# Editing an antibody against a Niameybacter nucleotidyltransferase domain-containing protein

The target is a nucleotidyltransferase domain-containing protein from Niameybacter, or possibly one domain of it.

Target sequence: MINLPQRFVKDIHSVIDILSTNIEHHLVEIILFGSCARGELKTGSDIDLLIITDKPIDTHEERGRIRDLVDLYNVDLVFYTQEVFEASTSLFVKNIKRDGISLWKEGKRCEAI

Starting antibody Fv, numbered sequentially along each chain: VH: EVQLVESGGGLVQPGGSLRLSCAASGFTFIRYLIHWVRQAPGKGLEWVGLIDPQHSKTIYDPKFQDRATISADNSKNTAYLQMNSLRAEDTAVYYCARLDSDKSHYWGQGTLVTVSS VL: DIQMTQSPSSLSASVGDRVTITCRASRDIDDDLNWYQQKPGKAPKVLIYYADDLAEGVPSRFSGSGSGTDYTLTISSLQPEDFATYYCLQYEDKLLTFGQGTKVEIK

A model of the two together, with the target as the first chain:
Amino acid sequence: MINLPQRFVKDIHSVIDILSTNIEHHLVEIILFGSCARGELKTGSDIDLLIITDKPIDTHEERGRIRDLVDLYNVDLVFYTQEVFEASTSLFVKNIKRDGISLWKEGKRCEAI
Amino acid sequence: EVQLVESGGGLVQPGGSLRLSCAASGFTFIRYLIHWVRQAPGKGLEWVGLIDPQHSKTIYDPKFQDRATISADNSKNTAYLQMNSLRAEDTAVYYCARLDSDKSHYWGQGTLVTVSS
Amino acid sequence: DIQMTQSPSSLSASVGDRVTITCRASRDIDDDLNWYQQKPGKAPKVLIYYADDLAEGVPSRFSGSGSGTDYTLTISSLQPEDFATYYCLQYEDKLLTFGQGTKVEIK
């Protein structure tokens, strides 16, 4: 279990609800990464979520209704398709594979937080 | 068809309170932000605040923070605006709206609030 | 707080004129800007969203442009039904802000 402030936990859970409800059958996984995932919180730290989907999310959904809802919560989203995430050799993806905490996978919320 | 219908306007004395309703239909209520916007007679549009009905998350323009409360009853698909300590300057038509960042924008017809002795 | 300065506050124009209305934000709003039209006694109606995307059913004589802090609504050939008040709205942050409005009147 990661020790996060209650306000961060509430925001993460609200965003997971928004994403799982609105992306539905295309959502593969939600991964917490960055300082929150490493337990390195500072005042003003952002919540970083990687959103893995089975196909690209179009510009409308990225900037439209889902974004409007998520912007209420202090959460930064990064989107990857499963294919790109699994094939990537970037340091960014390597760090997420090492330090990331799965919060939602295969239609189920994980008990990591 | 998406509809937003405001109600609860009328005449209120200075210092009083009111509670406006925004009844929604034609869409899944908990999936959308509901905004409150007002317009004094002959004046411009003024954003009051918003709610995410699913999580009861609200944001207010700071000038209303201490006397406005936005809430929702999801079983009735209805959002509410409670205003306290009313003044003559609060006389306005109050709208509820879905102000999505995409092309789907819906406004109610508005409800008039008059604050006068 | 992001402040929106809309100009002019009013203008007079003839049918067929090209009309431009501007909004300036106090900081970069990343194209998170809509334009609305309001006729007397009516609720506002969206014309342009995301700075330059034309809303459904809106005539092609309306267009939006700009980026960063400076945004423009253009009516390429003013029609009799375009006499109304126009507002910009920024939504880059959690605190939405309308411009003060521009009244377009027939000359």

Every structure and binding effect here is a computer prediction, not a measurement.

## Trial 1: light-chain Y50D

Problem: Evaluate light-chain Y50D: better binder, worse binder, or equivalent?

Solution: Predicted to be equivalent. Y50, in CDR-L2, only grazes target R63, and aspartate finds no lasting partner, so there seems little to lose. The starting design stays.

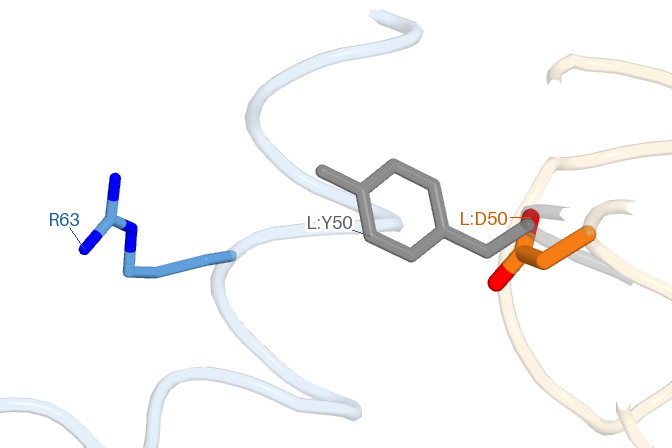
Light-chain Y50D near target R63, with the old side chain gray, the new one orange and target residues blue. The close-ups each come from a single predicted structure, whose polar contacts are dashed; only those that persist from model to model count as bonds in the text.

## Trial 2: heavy-chain L50V

Problem: What verdict would you give heavy-chain L50V for binding the target?

Solution: Favourable; predicted binding goes up. Both hydrophobic side chains meet target L72 from CDR-H2. Heavy-chain K57 gains a salt bridge to target D11, while light-chain K94 leaves L72. The shorter valine may let the antibody settle differently, and it is carried forward.

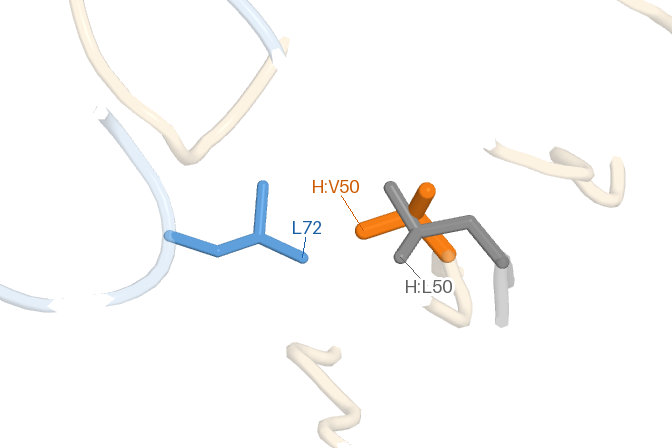
Heavy-chain L50V beside target L72.

## Trial 3: heavy-chain D52H

Problem: Explain what heavy-chain D52H does to binding.

Solution: It is predicted to impair binding. Histidine preserves this CDR-H2 position's hydrogen bond to target Y73 and adds contact with target I18 and L69. Those gains don't explain the decline, though the ring may crowd the site. D52 stays.

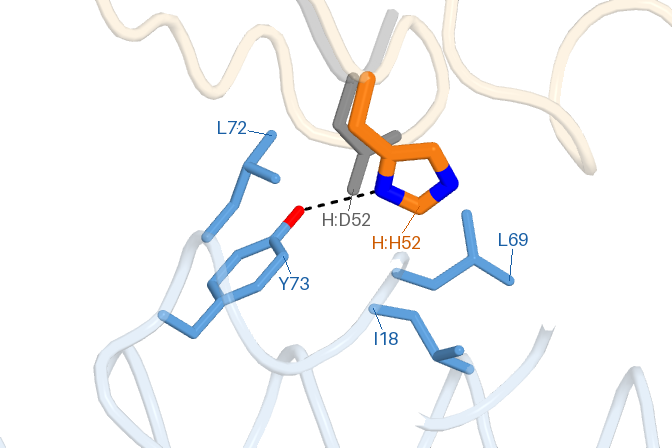
Heavy-chain D52H among target I18, L69, L72 and Y73.

## Trial 4: heavy-chain V50Q + L99M and light-chain D53H

Problem: Is this combination better, worse, or equivalent?

Solution: Equivalent, by prediction. Q50 still rests against target L72, M99 loses a faint touch on target D68, and light-chain position 53 skims target H60 as before. Elsewhere, light-chain Y49 gains a hydrogen bond to target E61, but light-chain D93 nears the similarly charged target D71. These effects may cancel, and nothing is kept.

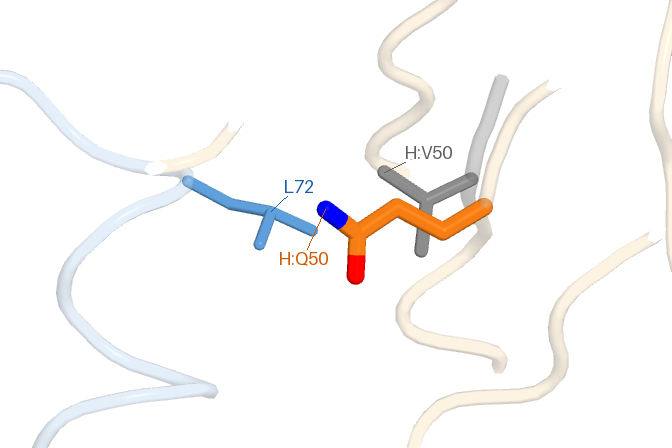
Heavy-chain V50Q beside target L72.

## Trial 5: heavy-chain R31K

Problem: What is your verdict on heavy-chain R31K?

Solution: Neutral; predicted binding is flat. In CDR-H1, lysine retains arginine's contact with target T21, adding a salt bridge to target E24 and a backbone hydrogen bond to target R65. These bring no evident benefit, so R31 stays.

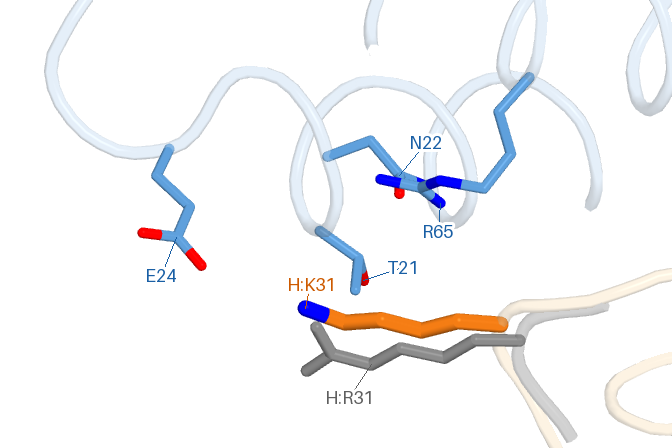
Heavy-chain R31K with target T21, N22, E24 and R65.

## Trial 6: heavy-chain D100Q + S101H

Problem: What does this CDR-H3 pair do to binding?

Solution: It is predicted to enhance binding. Q100 replaces a negative charge near target D68 with a hydrogen bond to it. Where serine rested on target G64, H101 spreads across H60, G64 and D68, hydrogen bonding to R67, D68 and the G64 backbone. Heavy-chain K103 also engages target E61. Less repulsion and fuller coverage could both help, and both edits join the best design so far.

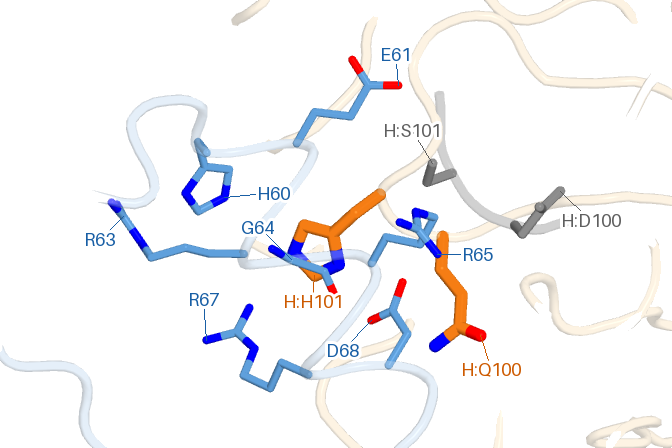
Heavy-chain D100Q + S101H with target H60, G64, R67 and D68.

## Trial 7: heavy-chain R31K + Q100A and light-chain D32E

Problem: Evaluate these edits: better binder, worse binder, or equivalent?

Solution: Computed to be equivalent. K31 preserves arginine's links to target T21, E24 and R65, and light-chain E32, in CDR-L1, preserves a salt bridge to target R67. A100 gives up the hydrogen bond to target D68 at no apparent net cost. None is adopted.

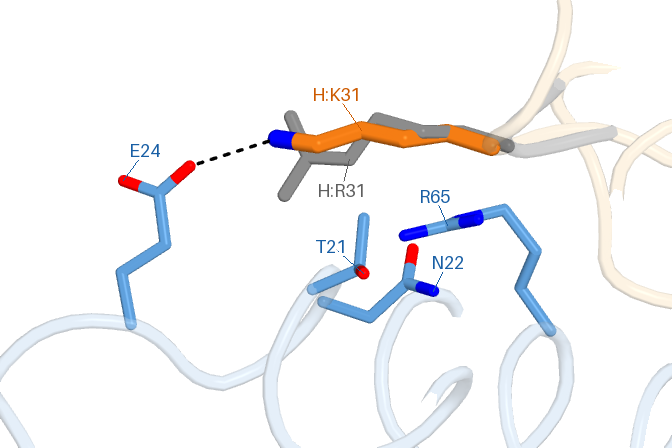
Heavy-chain R31K near target T21, E24 and R65.

## Trial 8: heavy-chain Y32D + L33W and light-chain K94T

Problem: What verdict would you give this set?

Solution: Unfavourable; predicted binding drops sharply. Previously, Y32 lay against target R65, L33 against target D68, L69 and L72, and K94, in CDR-L3, hydrogen bonded to target N74. The variant cannot be placed reliably, so its contacts are unknown and no single edit can be blamed. It is discarded.

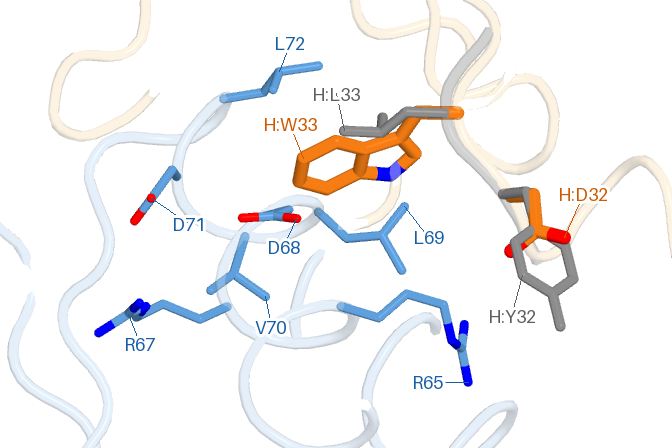
Heavy-chain Y32D + L33W laid onto the earlier design's pose, near target R65, D68, L69 and L72.

## Trial 9: heavy-chain R31K

Problem: Explain what R31K alone does, now that heavy-chain Q100 and H101 are present.

Solution: It leaves predicted binding unchanged. Lysine makes the same contacts with target T21, E24 and R65, without arginine's close approach to R65's positive charge. Either basic residue seems adequate, and R31 remains.

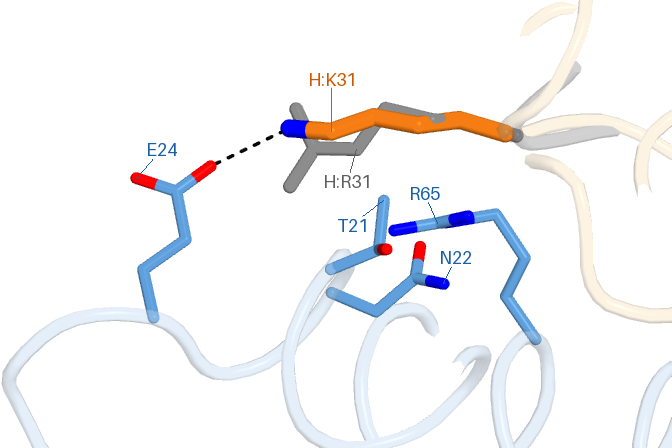
Heavy-chain R31K among target T21, N22, E24 and R65.

## Trial 10: heavy-chain Q100A

Problem: Is heavy-chain Q100A better, worse, or equivalent?

Solution: Predicted to be equivalent. Alanine hardly reaches target D68, so glutamine's hydrogen bond appears dispensable. Trial 6's gain therefore probably comes from H101, from removing D100's charge, or both. Q100 stays.

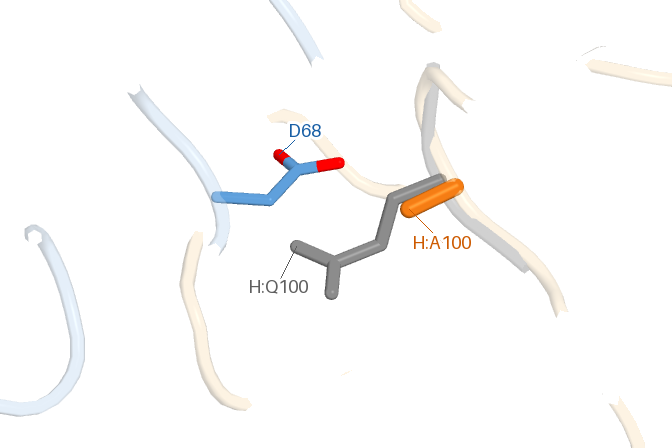
Heavy-chain Q100A beside target D68.

## Trial 11: heavy-chain Y32W + H55W + K103N

Problem: How would you judge this trio for binding?

Solution: Unfavourable; computed binding falls steeply. W32 still meets target R65. In CDR-H2, W55 touches target S14 and D17 but loses histidine's D17 hydrogen bond and I18 contact. N103 loses a backbone hydrogen bond to target E61, and heavy-chain R31 parts from target E24. The bulky rings may disturb the fit, though neither is tested alone. All are dropped.

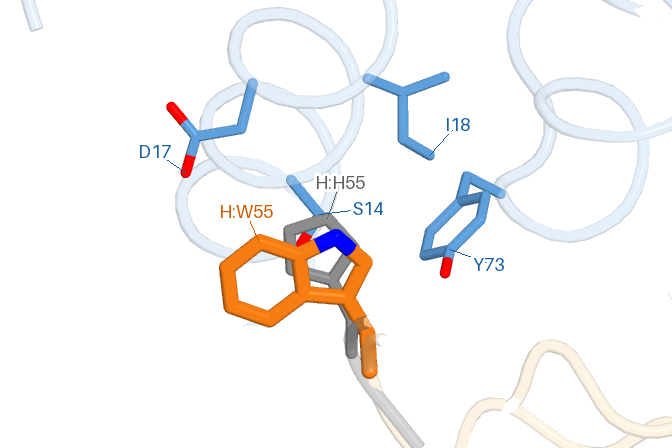
Heavy-chain H55W with target S14, D17, I18 and Y73.

## Trial 12: heavy-chain H55Q + K103Y and light-chain K94W

Problem: What do these edits do to binding?

Solution: They are predicted to impair it severely. Q55 moves its hydrogen bond from target D17 to S14, Y103 loses the backbone bond to target E61, and W94 trades a bond to target N74 for contact with L72. Heavy-chain V50 and Q100 also release target L72 and D68, respectively, suggesting wider disruption. The set is rejected.

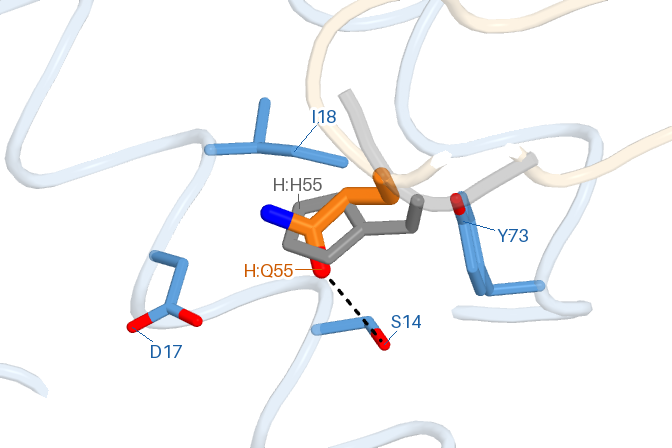
Heavy-chain H55Q near target S14, D17, I18 and Y73.

## Trial 13: heavy-chain L33R + light-chain Y50K

Problem: Evaluate this pair: better binder, worse binder, or equivalent?

Solution: A much worse binder, by prediction. R33 forms salt bridges with target D68 and D71 but loses leucine's contact with L69, while K50 meets target H60 as tyrosine did. Heavy-chain R31 and Q100 lose their hydrogen bonds to the target. A long, charged residue may suit this partly hydrophobic patch poorly, although Y50K could contribute. Neither is kept.

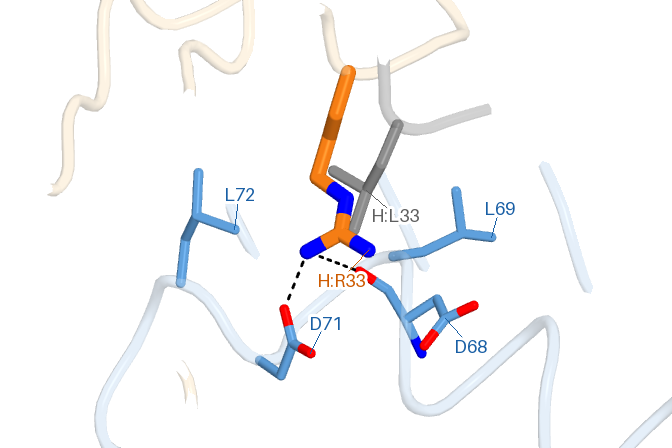
Heavy-chain L33R among target D68, L69, D71 and L72.

## Trial 14: heavy-chain H55Q

Problem: What verdict would you give H55Q by itself?

Solution: Neutral; modelled binding is flat. Glutamine again bonds to target S14 instead of D17 and touches I18 and Y73, while heavy-chain V50 loses target L72. This points to heavy-chain K103Y, light-chain K94W or the combination as the trouble in trial 12. H55 stays.

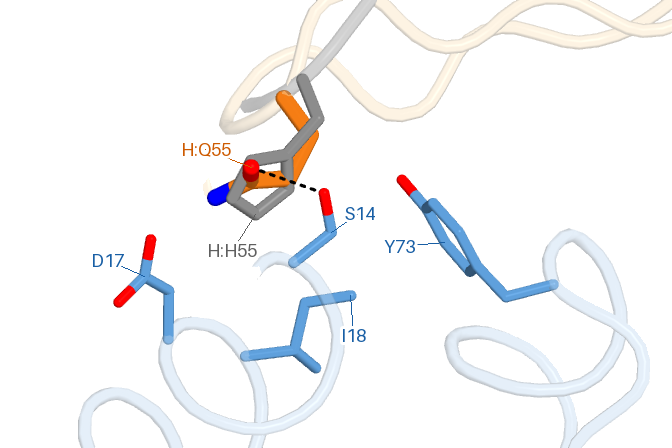
Heavy-chain H55Q with target S14, D17, I18 and Y73.

## Trial 15: heavy-chain R31K + D52S + Q100A

Problem: Explain what this combination does to binding.

Solution: It enhances predicted binding. K31 adds contact with target N22, and A100 relinquishes its D68 bond. S52 gives up the hydrogen bond to target Y73 and only brushes I18, L69 and L72. Heavy-chain Q54 and D102 now reach target I18 and R65, respectively, and light-chain Y49 reaches E61.

R31K and Q100A were each neutral alone, so a small, uncharged residue at 52 plausibly helps beside this hydrophobic surface, though D52S is not isolated. All three are carried forward.

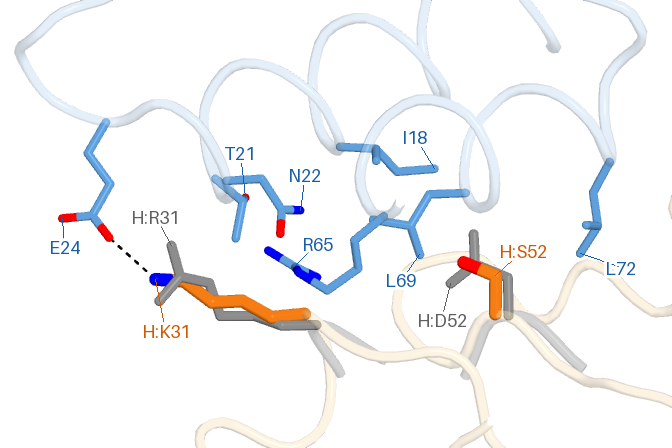
Heavy-chain R31K + D52S with target I18, T21, N22, E24, L69 and L72.

## Trial 16: heavy-chain Y32L

Problem: Is heavy-chain Y32L better, worse, or equivalent?

Solution: Predicted to be far worse. Leucine loses tyrosine's contact with target R65, and neighbouring heavy-chain K31 detaches from target T21, E24 and R65. New CDR-H3 contacts do not compensate. Tyrosine's flat ring probably steadies CDR-H1 against the arginine, and it stays.

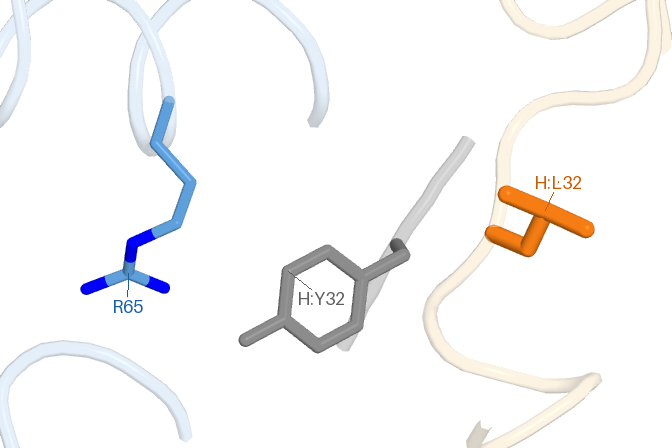
Heavy-chain Y32L beside target R65.

## Trial 17: heavy-chain I30L + K31L + K103S

Problem: What is your verdict on these edits?

Solution: Unfavourable; predicted binding goes down. L30 slips off target T21. L31 retains T21 and the backbone bond to R65 but loses N22 and the E24 salt bridge. S103 gains a hydrogen bond to target E61, while heavy-chain D102 and light-chain Y49 lose their contacts. A looser CDR-H1 is one possible cause. The edits are dropped.

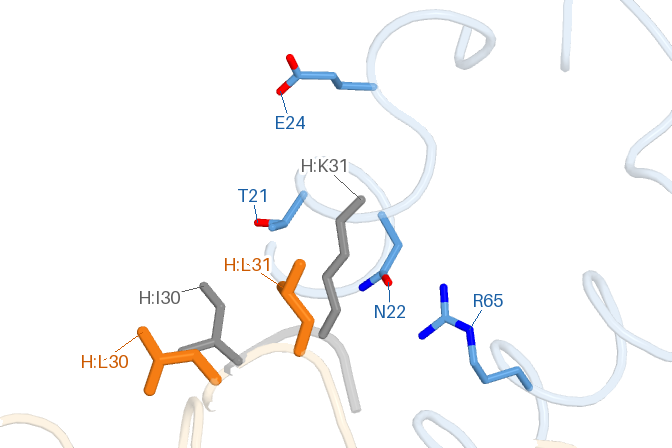
Heavy-chain I30L + K31L with target T21, N22, E24 and R65.

## What this target wants

The overall best design comes from trial 15 and carries heavy-chain R31K + L50V + D52S + D100A + S101H. Its interface is confidently modelled, and it is predicted to bind far better than the start.

Final sequences: VH: EVQLVESGGGLVQPGGSLRLSCAASGFTFIKYLIHWVRQAPGKGLEWVGVISPQHSKTIYDPKFQDRATISADNSKNTAYLQMNSLRAEDTAVYYCARLAHDKSHYWGQGTLVTVSS VL: DIQMTQSPSSLSASVGDRVTITCRASRDIDDDLNWYQQKPGKAPKVLIYYADDLAEGVPSRFSGSGSGTDYTLTISSLQPEDFATYYCLQYEDKLLTFGQGTKVEIK

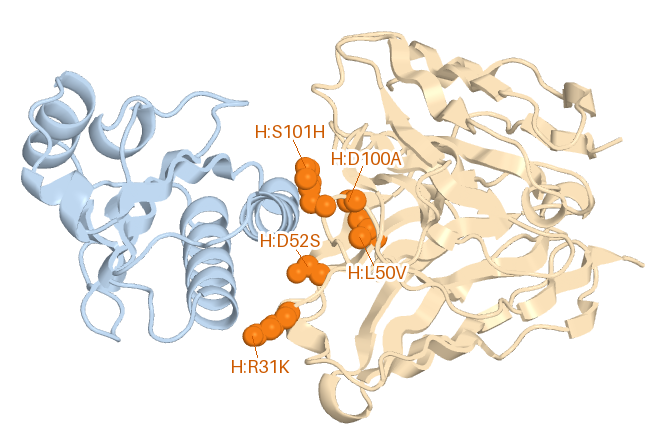
The final complex, with the target pale blue, the binder pale orange and side chains that differ from the start as orange spheres.

The predictions favor a CDR-H1 that holds the target's helices: lysine or arginine at heavy-chain 31 facing target E24, tyrosine at 32 against R65, and leucine at 33 over L69 and L72. In CDR-H2, they favor valine over leucine at 50, probably a small neutral residue at 52, and polar histidine or glutamine at 55 near target S14 and D17. In CDR-H3, they favor an uncharged residue at 100 alongside histidine at 101, which covers target G64 and bonds to D68. Lysines at heavy-chain 103 and light-chain 94, meeting target E61 and N74 respectively, look worth preserving.

The predictions argue against leucine at heavy-chain 32 and histidine at 52. Tryptophan at heavy-chain 32, 33 or 55 or light-chain 94, and arginine at heavy-chain 33, also look risky, though each appears only alongside other edits. Here, overall fit seems to matter more than any added hydrogen bond or salt bridge.